Target, a nucleoside triphosphate/diphosphate phosphatase from Bacillus cereus: MGFPKEGEKVQIHSYKHNGSIHRMWEETTILKGTQSLVIGANDRTVVTESDGRTWITREPAICYFHANYWFNVIGMLREEGVYYYCNLSSPFAYDSEALKYIDYDLDIKVYPDMTYTLLDEDEYEKHSQIMQYPPVIDTILKRNVAQLTQWIHQRKGPFAPDFVDMWYERYLMYRN

Starting design, a 76-residue minibinder: SEEEERDLLENFFIDLINALKEVDDDGKFAKEGEKYKEEFMKLYDAGEYEKANEVFHEFMRLYFMALEVMKKKKNQ

Backbone model:
């Protein structure tokens, strides 16, 4: 069993429950890689959407993946402070090409003042019906939304006050 | 509770293994998935949660591999 190593450049592949590709990030630099925890960074990387359209990210981002949790967290460095996008997802898997997860539609957006908004509940309901999510998914995701909000309130893990800034400084060693 | 979480995780394995049955004609992915599920449940029931999580991670690797195989079949 392998895990990504510091300095390695990997893709991130997001899938829908039915196995189709949801979104791909072309290049993310690994800053920490263990069996259970991956921290990566990207800046101005190409993103490919499910319909094949591409765009380029506009700000540096620190990505946090943990094998025990059904979410991943992207901390984005913007002029007004750090924003977070927390994707409700399967736990990640890694092969030599990419970090991979199933996207389950729900997102939490966290603002620099640590207020937050749950997004895309309507999309989740639609996809749950169309792709026939088993009932266990809803139970797991609701538990993980609760876990995320607890981490946000406690400033735990990726939400710790200096977390994003510290890892961004590490990323600068690799950025060209 | 732990008993409730155990049942949820078992059902998650079952649902994804059913999806694996659609991937290959001889059922190799589904059979491998069943092995991971059984090992996971054994470790979980023994309180070996870190090892159980490793097995869950390997199951997800199998699942993504199977998605790749299914994608190639669609393109034929």
């Amino acid at each position: 069993m392998g895990f990504p190593k510091e300095g390695e450049k990997v893709q991130i592949h997001s899938y829908k429950h039915n196995g189709s590709i949801h979104r791909m990030w072309e290049e993310t630099t690994i800053l920490k890689g263990t069996q259970s925890l991956v921290i990566g960074a990207n800046d101005r990387t190409v993103v490919t959407e499910s319909d094949g359209r591409t765009w380029i990210t506009r700000e540096p981002a620190i990505c946090y993946f943990h094998a025990n949790y059904w979410f991943n967290v992207i901390g984005m460095l913007r002029e007004e402070g750090v924003y977070y996008y927390c994707n409700l997802s399967s736990p990640f898997a890694y092969d030599s090409e990419a970090l991979k997860y199933i996207d389950y539609d729900l997102d939490i957006k966290v603002y620099p003042d640590m207020t937050y908004t749950l997004l895309d509940e309507d999309e989740y309901e639609k996809h749950s019906q169309i792709m026939q999510y088993p009932p266990v998914i809803d139970t797991i995701l609701k538990r993980n939304v609760a876990q995320l909000t607890q981490w946000i309130h406690q400033r735990k893990g990726p939400f710790a006050p200096d977390f994003v800034d510290m890892w961004y400084e590490r990323y600068l060693m690799y950025r060209n | 509770s732990e008993e409730e979480e155990r049942d949820l995780l078992e059902n998650f394995f079952i649902d994804l293994i059913n999806a694996l049955k659609e991937v290959d004609d001889d059922g190799k992915f589904a059979k491998e998935g069943e092995k991971y599920k059984e090992e996971f449940m054994k470790l979980y029931d023994a309180g070996e949660y870190e090892k159980a999580n490793e097995v869950f991670h390997e199951f997800m690797r199998l699942y993504f591999m199977a998605l790749e195989v299914m994608k190639k079949k669609k393109n034929q």

The binder met the site with its first and third helices. From helix 1, L8, F12 and D15 covered a largely nonpolar target patch comprising W70, P134, V136, I137 and T139, with the target's I140 and R143 nearby. Helix 3 ran from the target's polar Q35 and N68, along its loop at P91 to Y94, to strands bearing Y15, K100, Y101 and I102, where binder F64 rested.

None of these binders was made or tested, so all structures and binding effects are predictions. Each trial applied replacements to the best design so far, called the baseline.

## Trial 1

Carrying E5→Q and F12→W, the binder was predicted to bind about as well as the baseline. Binder F12 had rested against the target's W70 and I137, while E5 only grazed its R143. The variant could not be placed reliably, leaving it unclear how the larger indole ring would fit. The starting design remained the baseline.

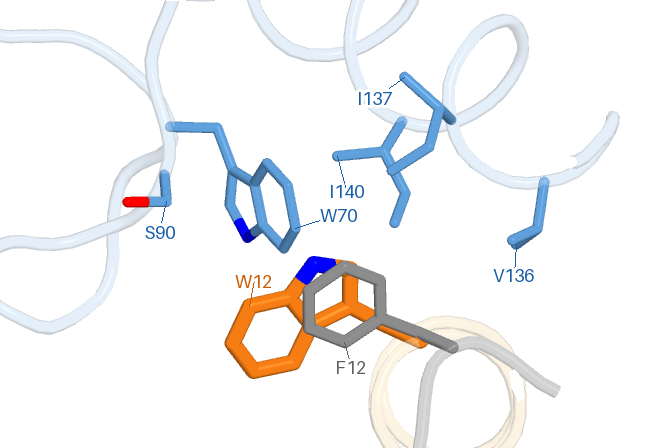
F12→W near target W70, I137 and I140, with the old side chain in gray, the new one in orange and target residues in blue. Dashes in these pictures mark polar contacts in a single prediction; the text follows the consensus of the predictions, so the two can differ.

## Trial 2

Once D15→L, Y63→F and K74→R were introduced, binding was expected to decrease. Binder D15 had lain against target P134 and binder Y63 against target I102, while K74 had no lasting partner. No dependable arrangement emerged for the variant, which was dropped. Removing a carboxylate and a hydroxyl may have cost useful polarity, but their effects could not be separated.

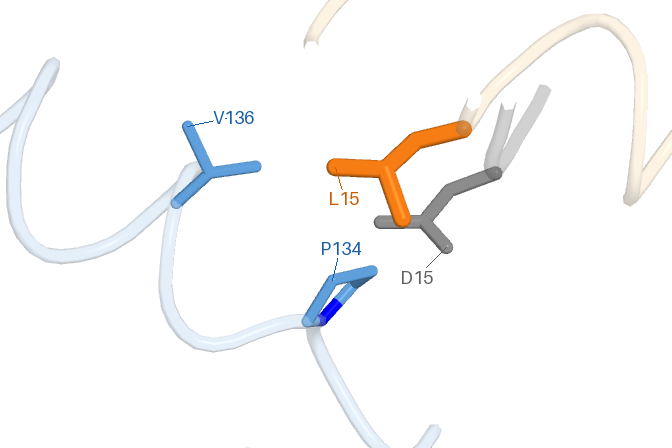
D15→L beside target P134 and V136.

## Trial 3

It seemed that E4→Y and L8→A left predicted affinity lower. Binder L8 had covered the target's V136 and T139, whereas E4 merely brushed its R143. Alanine may have been too short to cover that surface, although the variant's position was uncertain and the tyrosine could also have contributed. Neither replacement was kept.

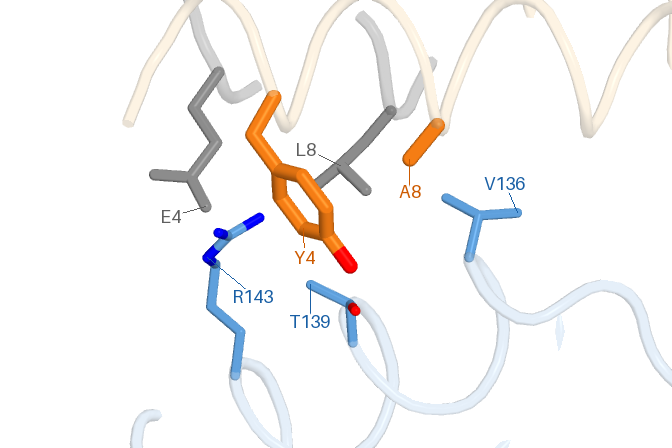
L8→A and E4→Y with target V136, T139 and R143.

## Trial 4

The E54→I and M60→L variant was computed to bind about as strongly as the baseline. Isoleucine gave up the contact between binder E54 and target Q35. Leucine settled against target P91, whereas methionine had only skimmed target S90, A93 and I102. The binder also shifted, bringing its L8, N11 and R61 against target I140, V136 and A93, respectively. Gains and losses may have cancelled, and the baseline stood.

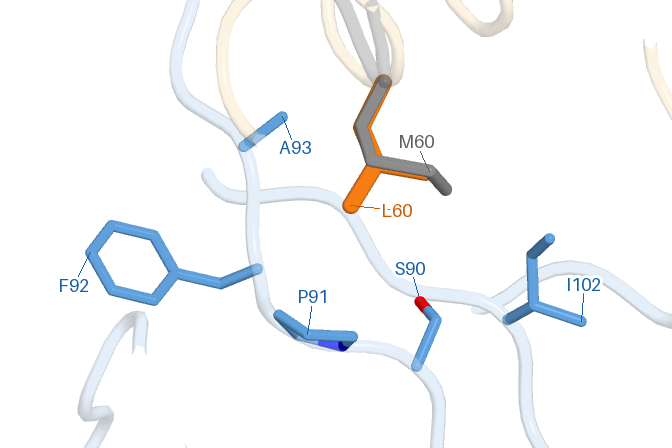
M60→L among target S90, P91, A93 and I102.

## Trial 5

For the L8→E and E68→D variant, predicted binding improved. Binder E8 still touched target V136, though no longer T139. The shorter D68 preserved the salt bridge to target K100 and added a hydrogen bond to target Y15, while a shift of the binder brought its R61 against target M1. A carboxylate serving both partners was a plausible benefit, but the credit belonged to the pair, which entered the baseline.

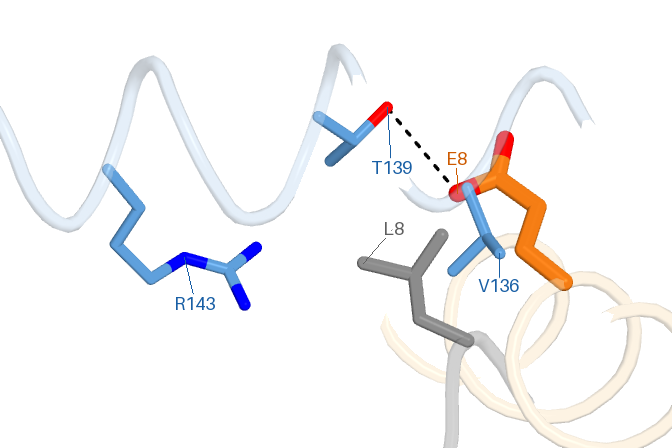
L8→E near target V136, T139 and R143.

## Trial 6

Carrying E2→K, V23→A and H57→Q, the design was predicted to be a stronger binder. Binder positions 2 and 23 had no regular target partner before or after. In the baseline, H57 had leaned on target A67 and hydrogen-bonded to its backbone; Q57 instead bonded to the backbone of target Q35 and F92. Glutamine's flexible side chain both donates and accepts hydrogen bonds, which may have suited this exposed backbone. All three replacements were kept.

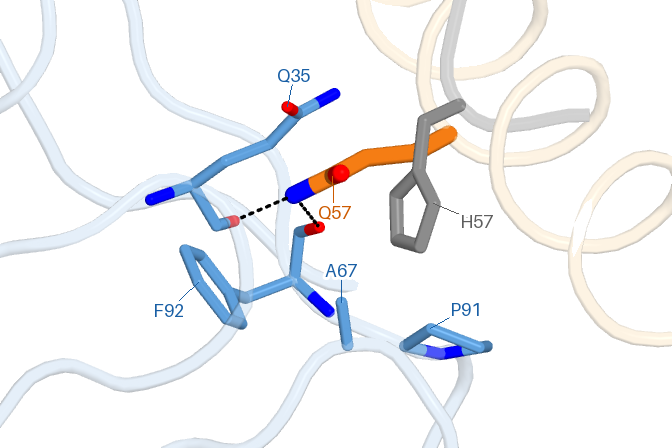
H57→Q among target Q35, A67 and F92.

## Trial 7

Once D7→N and Y44→A were made, binding was expected to increase slightly. One removed a charge from helix 1 and the other an aromatic ring from helix 2. Neither position engaged the target consistently in either form, so contacts did not explain the gain. Both were carried forward.

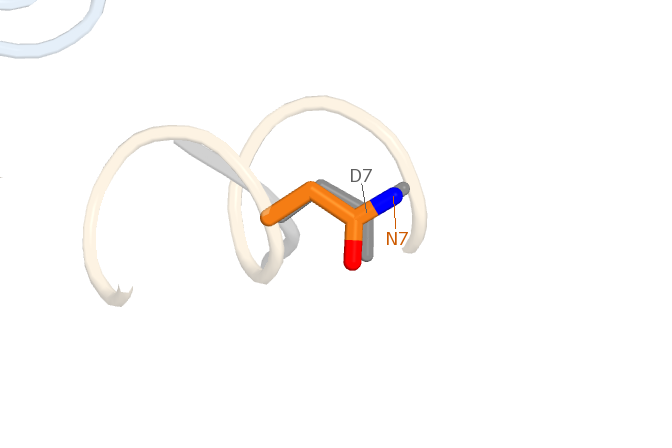
D7→N, with no target residue close enough to draw.

## Trial 8

It appeared that F12→S and L67→W left predicted affinity far lower. Binder F12 had packed against target W70 and I137, and binder L67 against target Y15 and G19. Serine probably stripped away nonpolar packing, while tryptophan may have crowded the other site. Without a trustworthy model of the complex, neither could be singled out, and both were discarded.

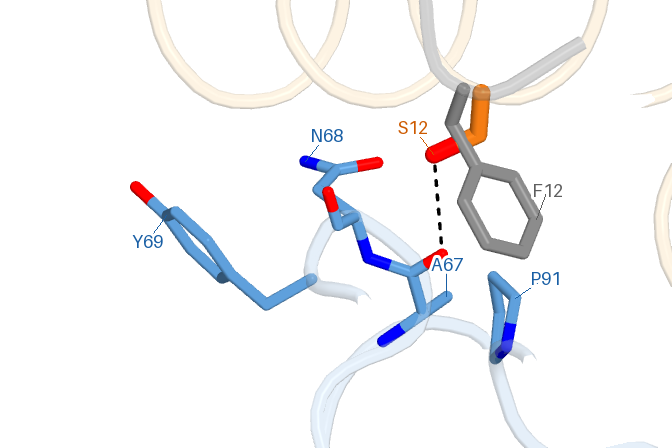
F12→S, with the old binder laid onto the new pose, near target A67, N68, Y69 and P91.

## Trial 9

The N53→L and F56→M variant was modelled as binding less strongly than the baseline. Binder L53 lay against target A67 and N68, where asparagine had only grazed N68. However, F56 had covered target W70 and P91, and methionine scarcely reached P91. Binder R61 gained contact with target D95, while binder L67 lost target Y15. Losing the broad aromatic face may have outweighed the gains, and the pair was dropped.

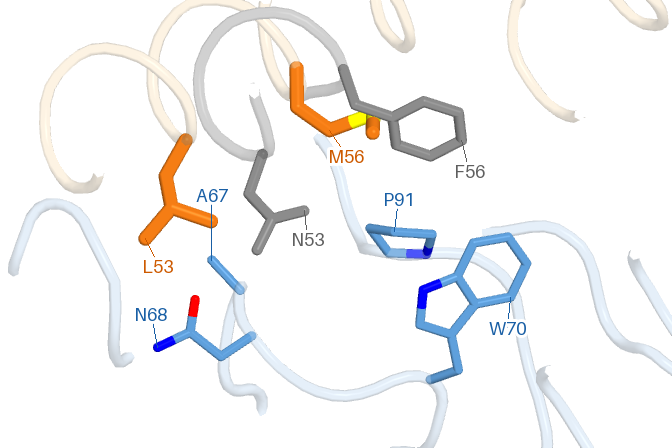
N53→L and F56→M with target A67, N68, W70 and P91.

## Trial 10

For the E5→Q and E8→V variant, predicted binding stayed about the same. Q5 lost the salt bridge to target R143, but binder E4 formed one, and the backbone of binder S1 also bonded to that arginine. Valine extended position 8's packing from target V136 to I140. Elsewhere, binder N53 bonded to the backbone of target A67, while binder F56 and R61 lost target W70 and M1, respectively. The exchanges apparently balanced, and the baseline was retained.

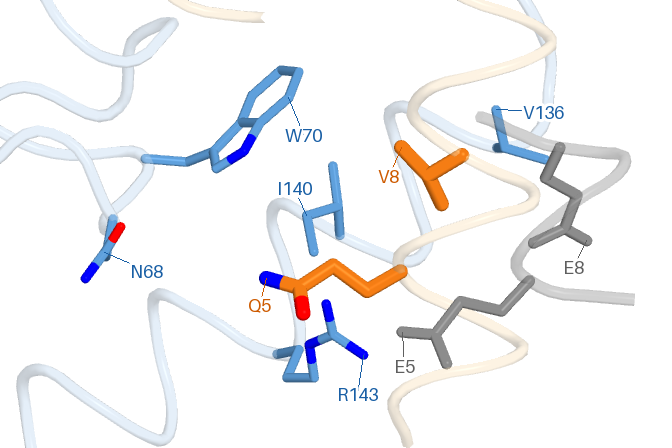
E8→V and E5→Q, with the old binder laid onto the new pose, near target N68, V136, I140 and R143.

## Trial 11

Carrying E5→W and L9→E, the design was predicted to be a far weaker binder. Tryptophan could not reproduce E5's salt bridge to target R143, although giving up that bridge had been tolerated in trial 10. Binder L9 had no persistent target contact, so a charge there may have disturbed the binder's own packing. The variant had no reliable placement to support either explanation and was set aside.

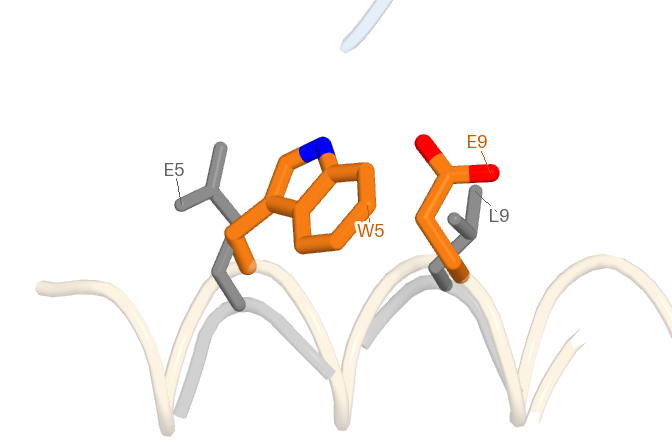
E5→W and L9→E, with the old binder laid onto the new pose and no target residue close enough to draw.

## Trial 12

Once E8→W, F12→W and R61→W were combined, binding was expected to decrease sharply. Binder E8 had touched target V136, and F12 target W70 and I137. Binder R61 had met target M1 and hydrogen-bonded to the backbone of target Y94. Three bulky rings may have exceeded the available room, though the resulting complex was too uncertain to tell. None was kept.

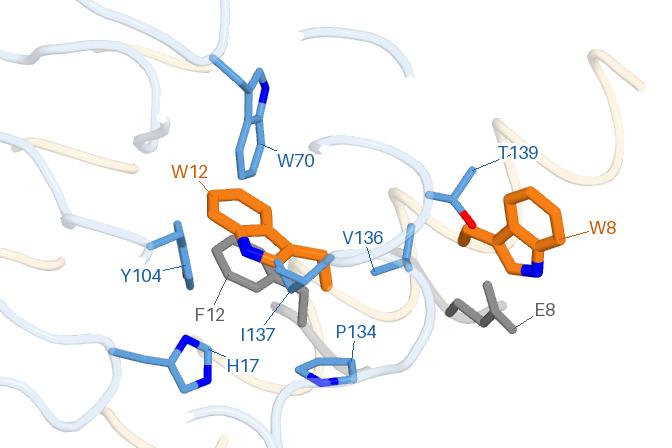
F12→W and E8→W among target W70, Y104, V136 and I137.

## Trial 13

It seemed that Q57→I and M60→I left computed affinity much lower. Isoleucine could not supply Q57's hydrogen bond to the backbone of target Q35. It also branches close to the main chain, so it may have fitted poorly where flexible M60 had skimmed target S90, A93 and I102. No credible binding position was obtained, and the baseline stood.

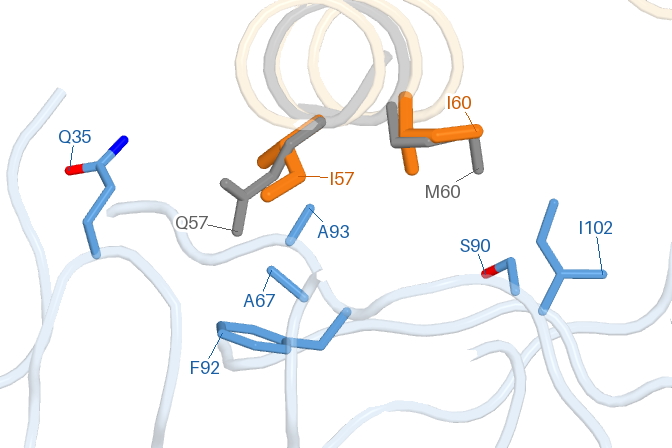
Q57→I and M60→I with target Q35, S90, F92, A93 and I102.

## Trial 14

The D25→P and M41→L variant was predicted to bind far more strongly than the baseline. Neither position held a steady target contact before or after. Binder D68 regained its hydrogen bond to target Y15, which had lapsed, and binder F56 lost target W70, hardly enough to explain so large a gain. Proline may have stiffened the binder's loop, or leucine improved packing around helix 2. Both joined the baseline.

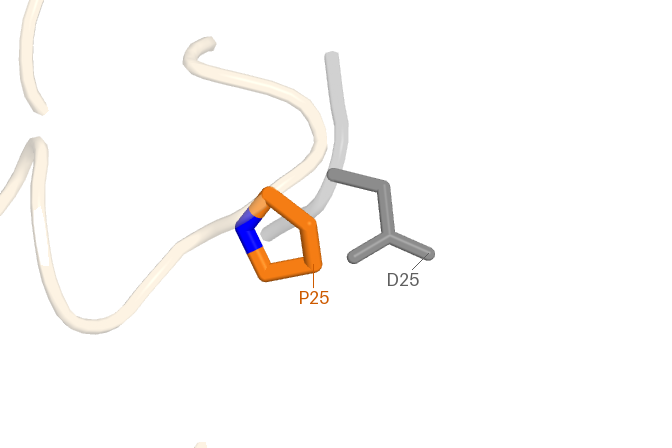
D25→P, with the old binder laid onto the new pose and no target residue near enough to show.

## Trial 15

For the F12→W and N53→S variant, predicted binding deteriorated. W12 kept the target's W70 and I137, reached its P134 and hydrogen-bonded to its Y104. S53 bonded to target N68, which asparagine had only brushed, and binder E5, F56 and Q57 gained contacts too. However, binder E8 lost target I140 and its salt bridge to target R143, and binder N11 lost target V136. The larger ring may have gained its contacts at its neighbours' expense. The pair was dropped.

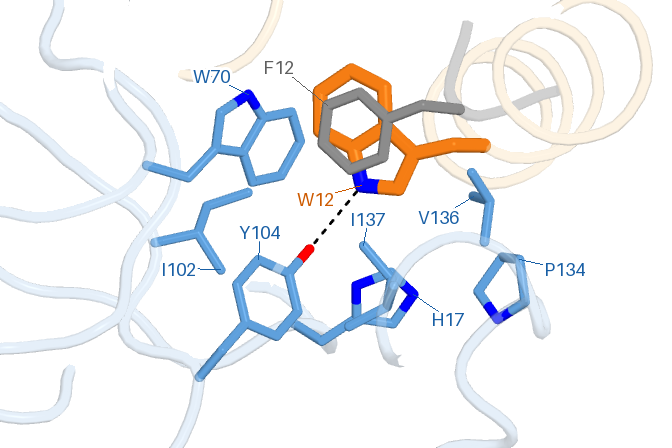
F12→W among target W70, Y104, P134 and I137.

## Trial 16

Carrying N11→E and M65→Y, the design was expected to be a stronger binder. E11 lay against target V136 as asparagine had, and position 65 still lacked a regular target partner. The benefit may have been indirect, since binder N53 gained a hydrogen bond to the backbone of target A67 and binder M60 settled against target I102. Both replacements were carried forward.

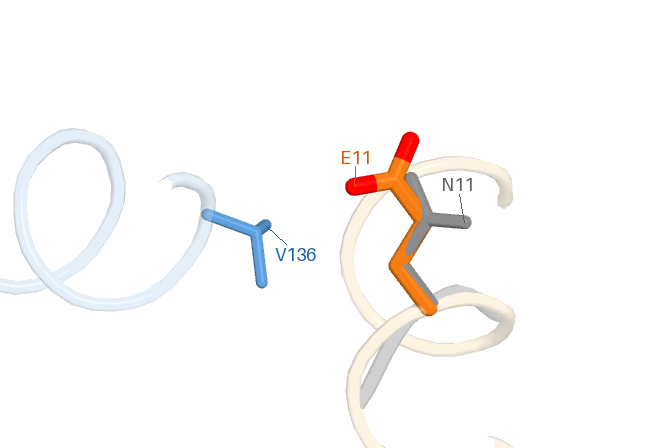
N11→E beside target V136.

## Trial 17

Once N53→Q and Y63→T were introduced, binding was expected to decrease slightly. The longer Q53 still bonded to the backbone of target A67, but touched target N68 without the former hydrogen bond. T63 lost tyrosine's light contacts with target H17, G19 and I102. An added bond from binder Q57 to the backbone of target F92 apparently did not compensate, and neither replacement was kept.

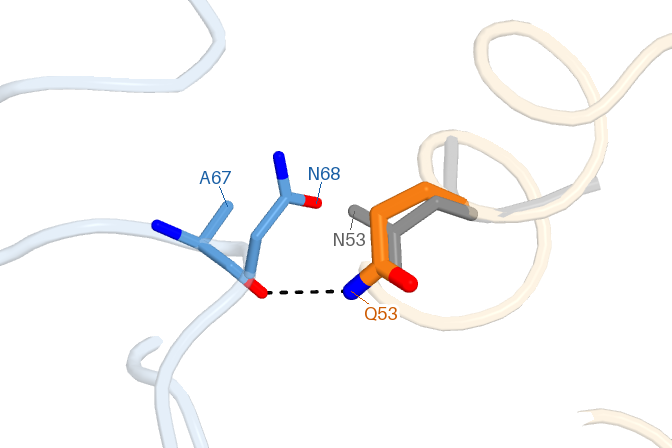
N53→Q beside target A67 and N68.

## Trial 18

It appeared that E54→H and E58→F left predicted affinity about where it was. H54 rested on target Q35 as glutamate had, and F58, like E58, only grazed the target, suggesting tolerant edge positions. Binder L9 reached target W70 and binder R61 added contacts with target M1 and Y94, while binder E8 lost target V136. The baseline was unchanged.

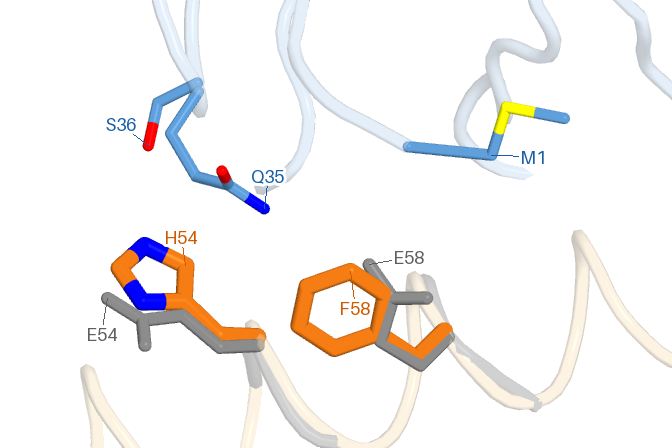
E54→H and E58→F near target M1, Q35 and S36.

## Trial 19

The N53→G and D68→E variant was computed to bind about as strongly as the baseline. Glycine surrendered the hydrogen bonds to target A67 and N68. E68 kept the bond to target Y15 and lost the salt bridge to target K100, but escaped the nearby negative charge of target D95. That relief may have offset the losses, along with new contacts from binder L9 to target W70 and from binder Q57 to target F92. The pair was not adopted.

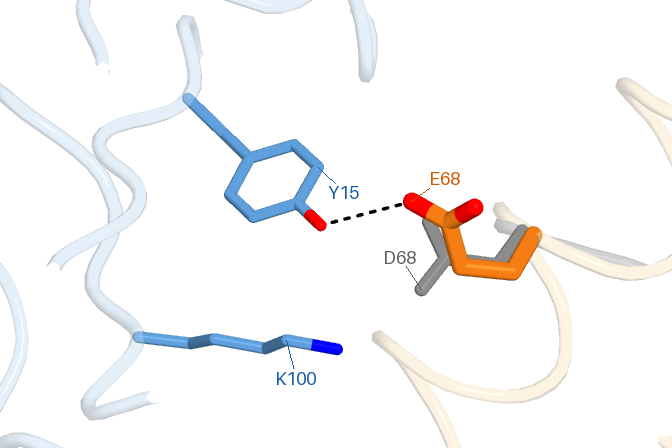
D68→E beside target Y15 and K100.

## The resulting design

The best design came from trial 16 and was predicted to bind far better than the start. It carried E2→K, D7→N, L8→E, N11→E, V23→A, D25→P, M41→L, Y44→A, H57→Q, M65→Y and E68→D.

Final sequence: SKEEERNELEEFFIDLINALKEADPDGKFAKEGEKYKEEFLKLADAGEYEKANEVFQEFMRLYFYALDVMKKKKNQ

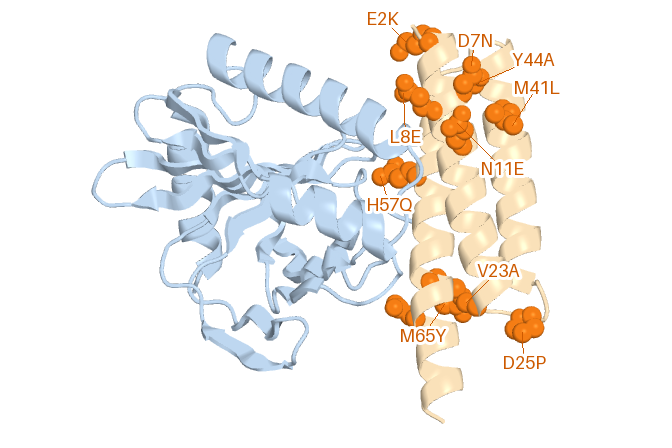
The whole final complex, with the target in pale blue, the binder in pale orange and side chains that differ from the start as orange spheres.

## What this target wanted

On binder helix 1, the predictions favored phenylalanine at position 12 against target W70 and I137; no variant with tryptophan or serine there improved. Position 8 seemed to need enough side chain to cover target V136. Valine was tolerated, while glutamate could both pack there and pair with target R143. Binder E11 and D15 completed this side, against target V136 and P134, with D15 also hydrogen-bonding to target H17.

On helix 3, the favored design placed aromatic F56 on target P91, aromatic F64 across the target's Y15, A93 and K100 to I102, and aliphatic M60 and L67 on target I102 and Y15, respectively. F64 was never varied, so its importance was inferred from contacts alone. Polar binder residues Q57 and R61 bonded to exposed target backbone, and an acid at position 68 met target Y15 and K100, with no clear preference for aspartate over glutamate. Binder positions 54 and 58 appeared permissive, and N53's hydrogen bonds could be traded for other contacts.

The predictions disfavored variants that trimmed the nonpolar anchors, crowded in tryptophans, put a charge at binder position 9 or placed isoleucines at 57 and 60. They also rewarded changes away from the interface, most strikingly P25 with L41. Because replacements always came in groups, these preferences were better supported for the combinations than for any single residue.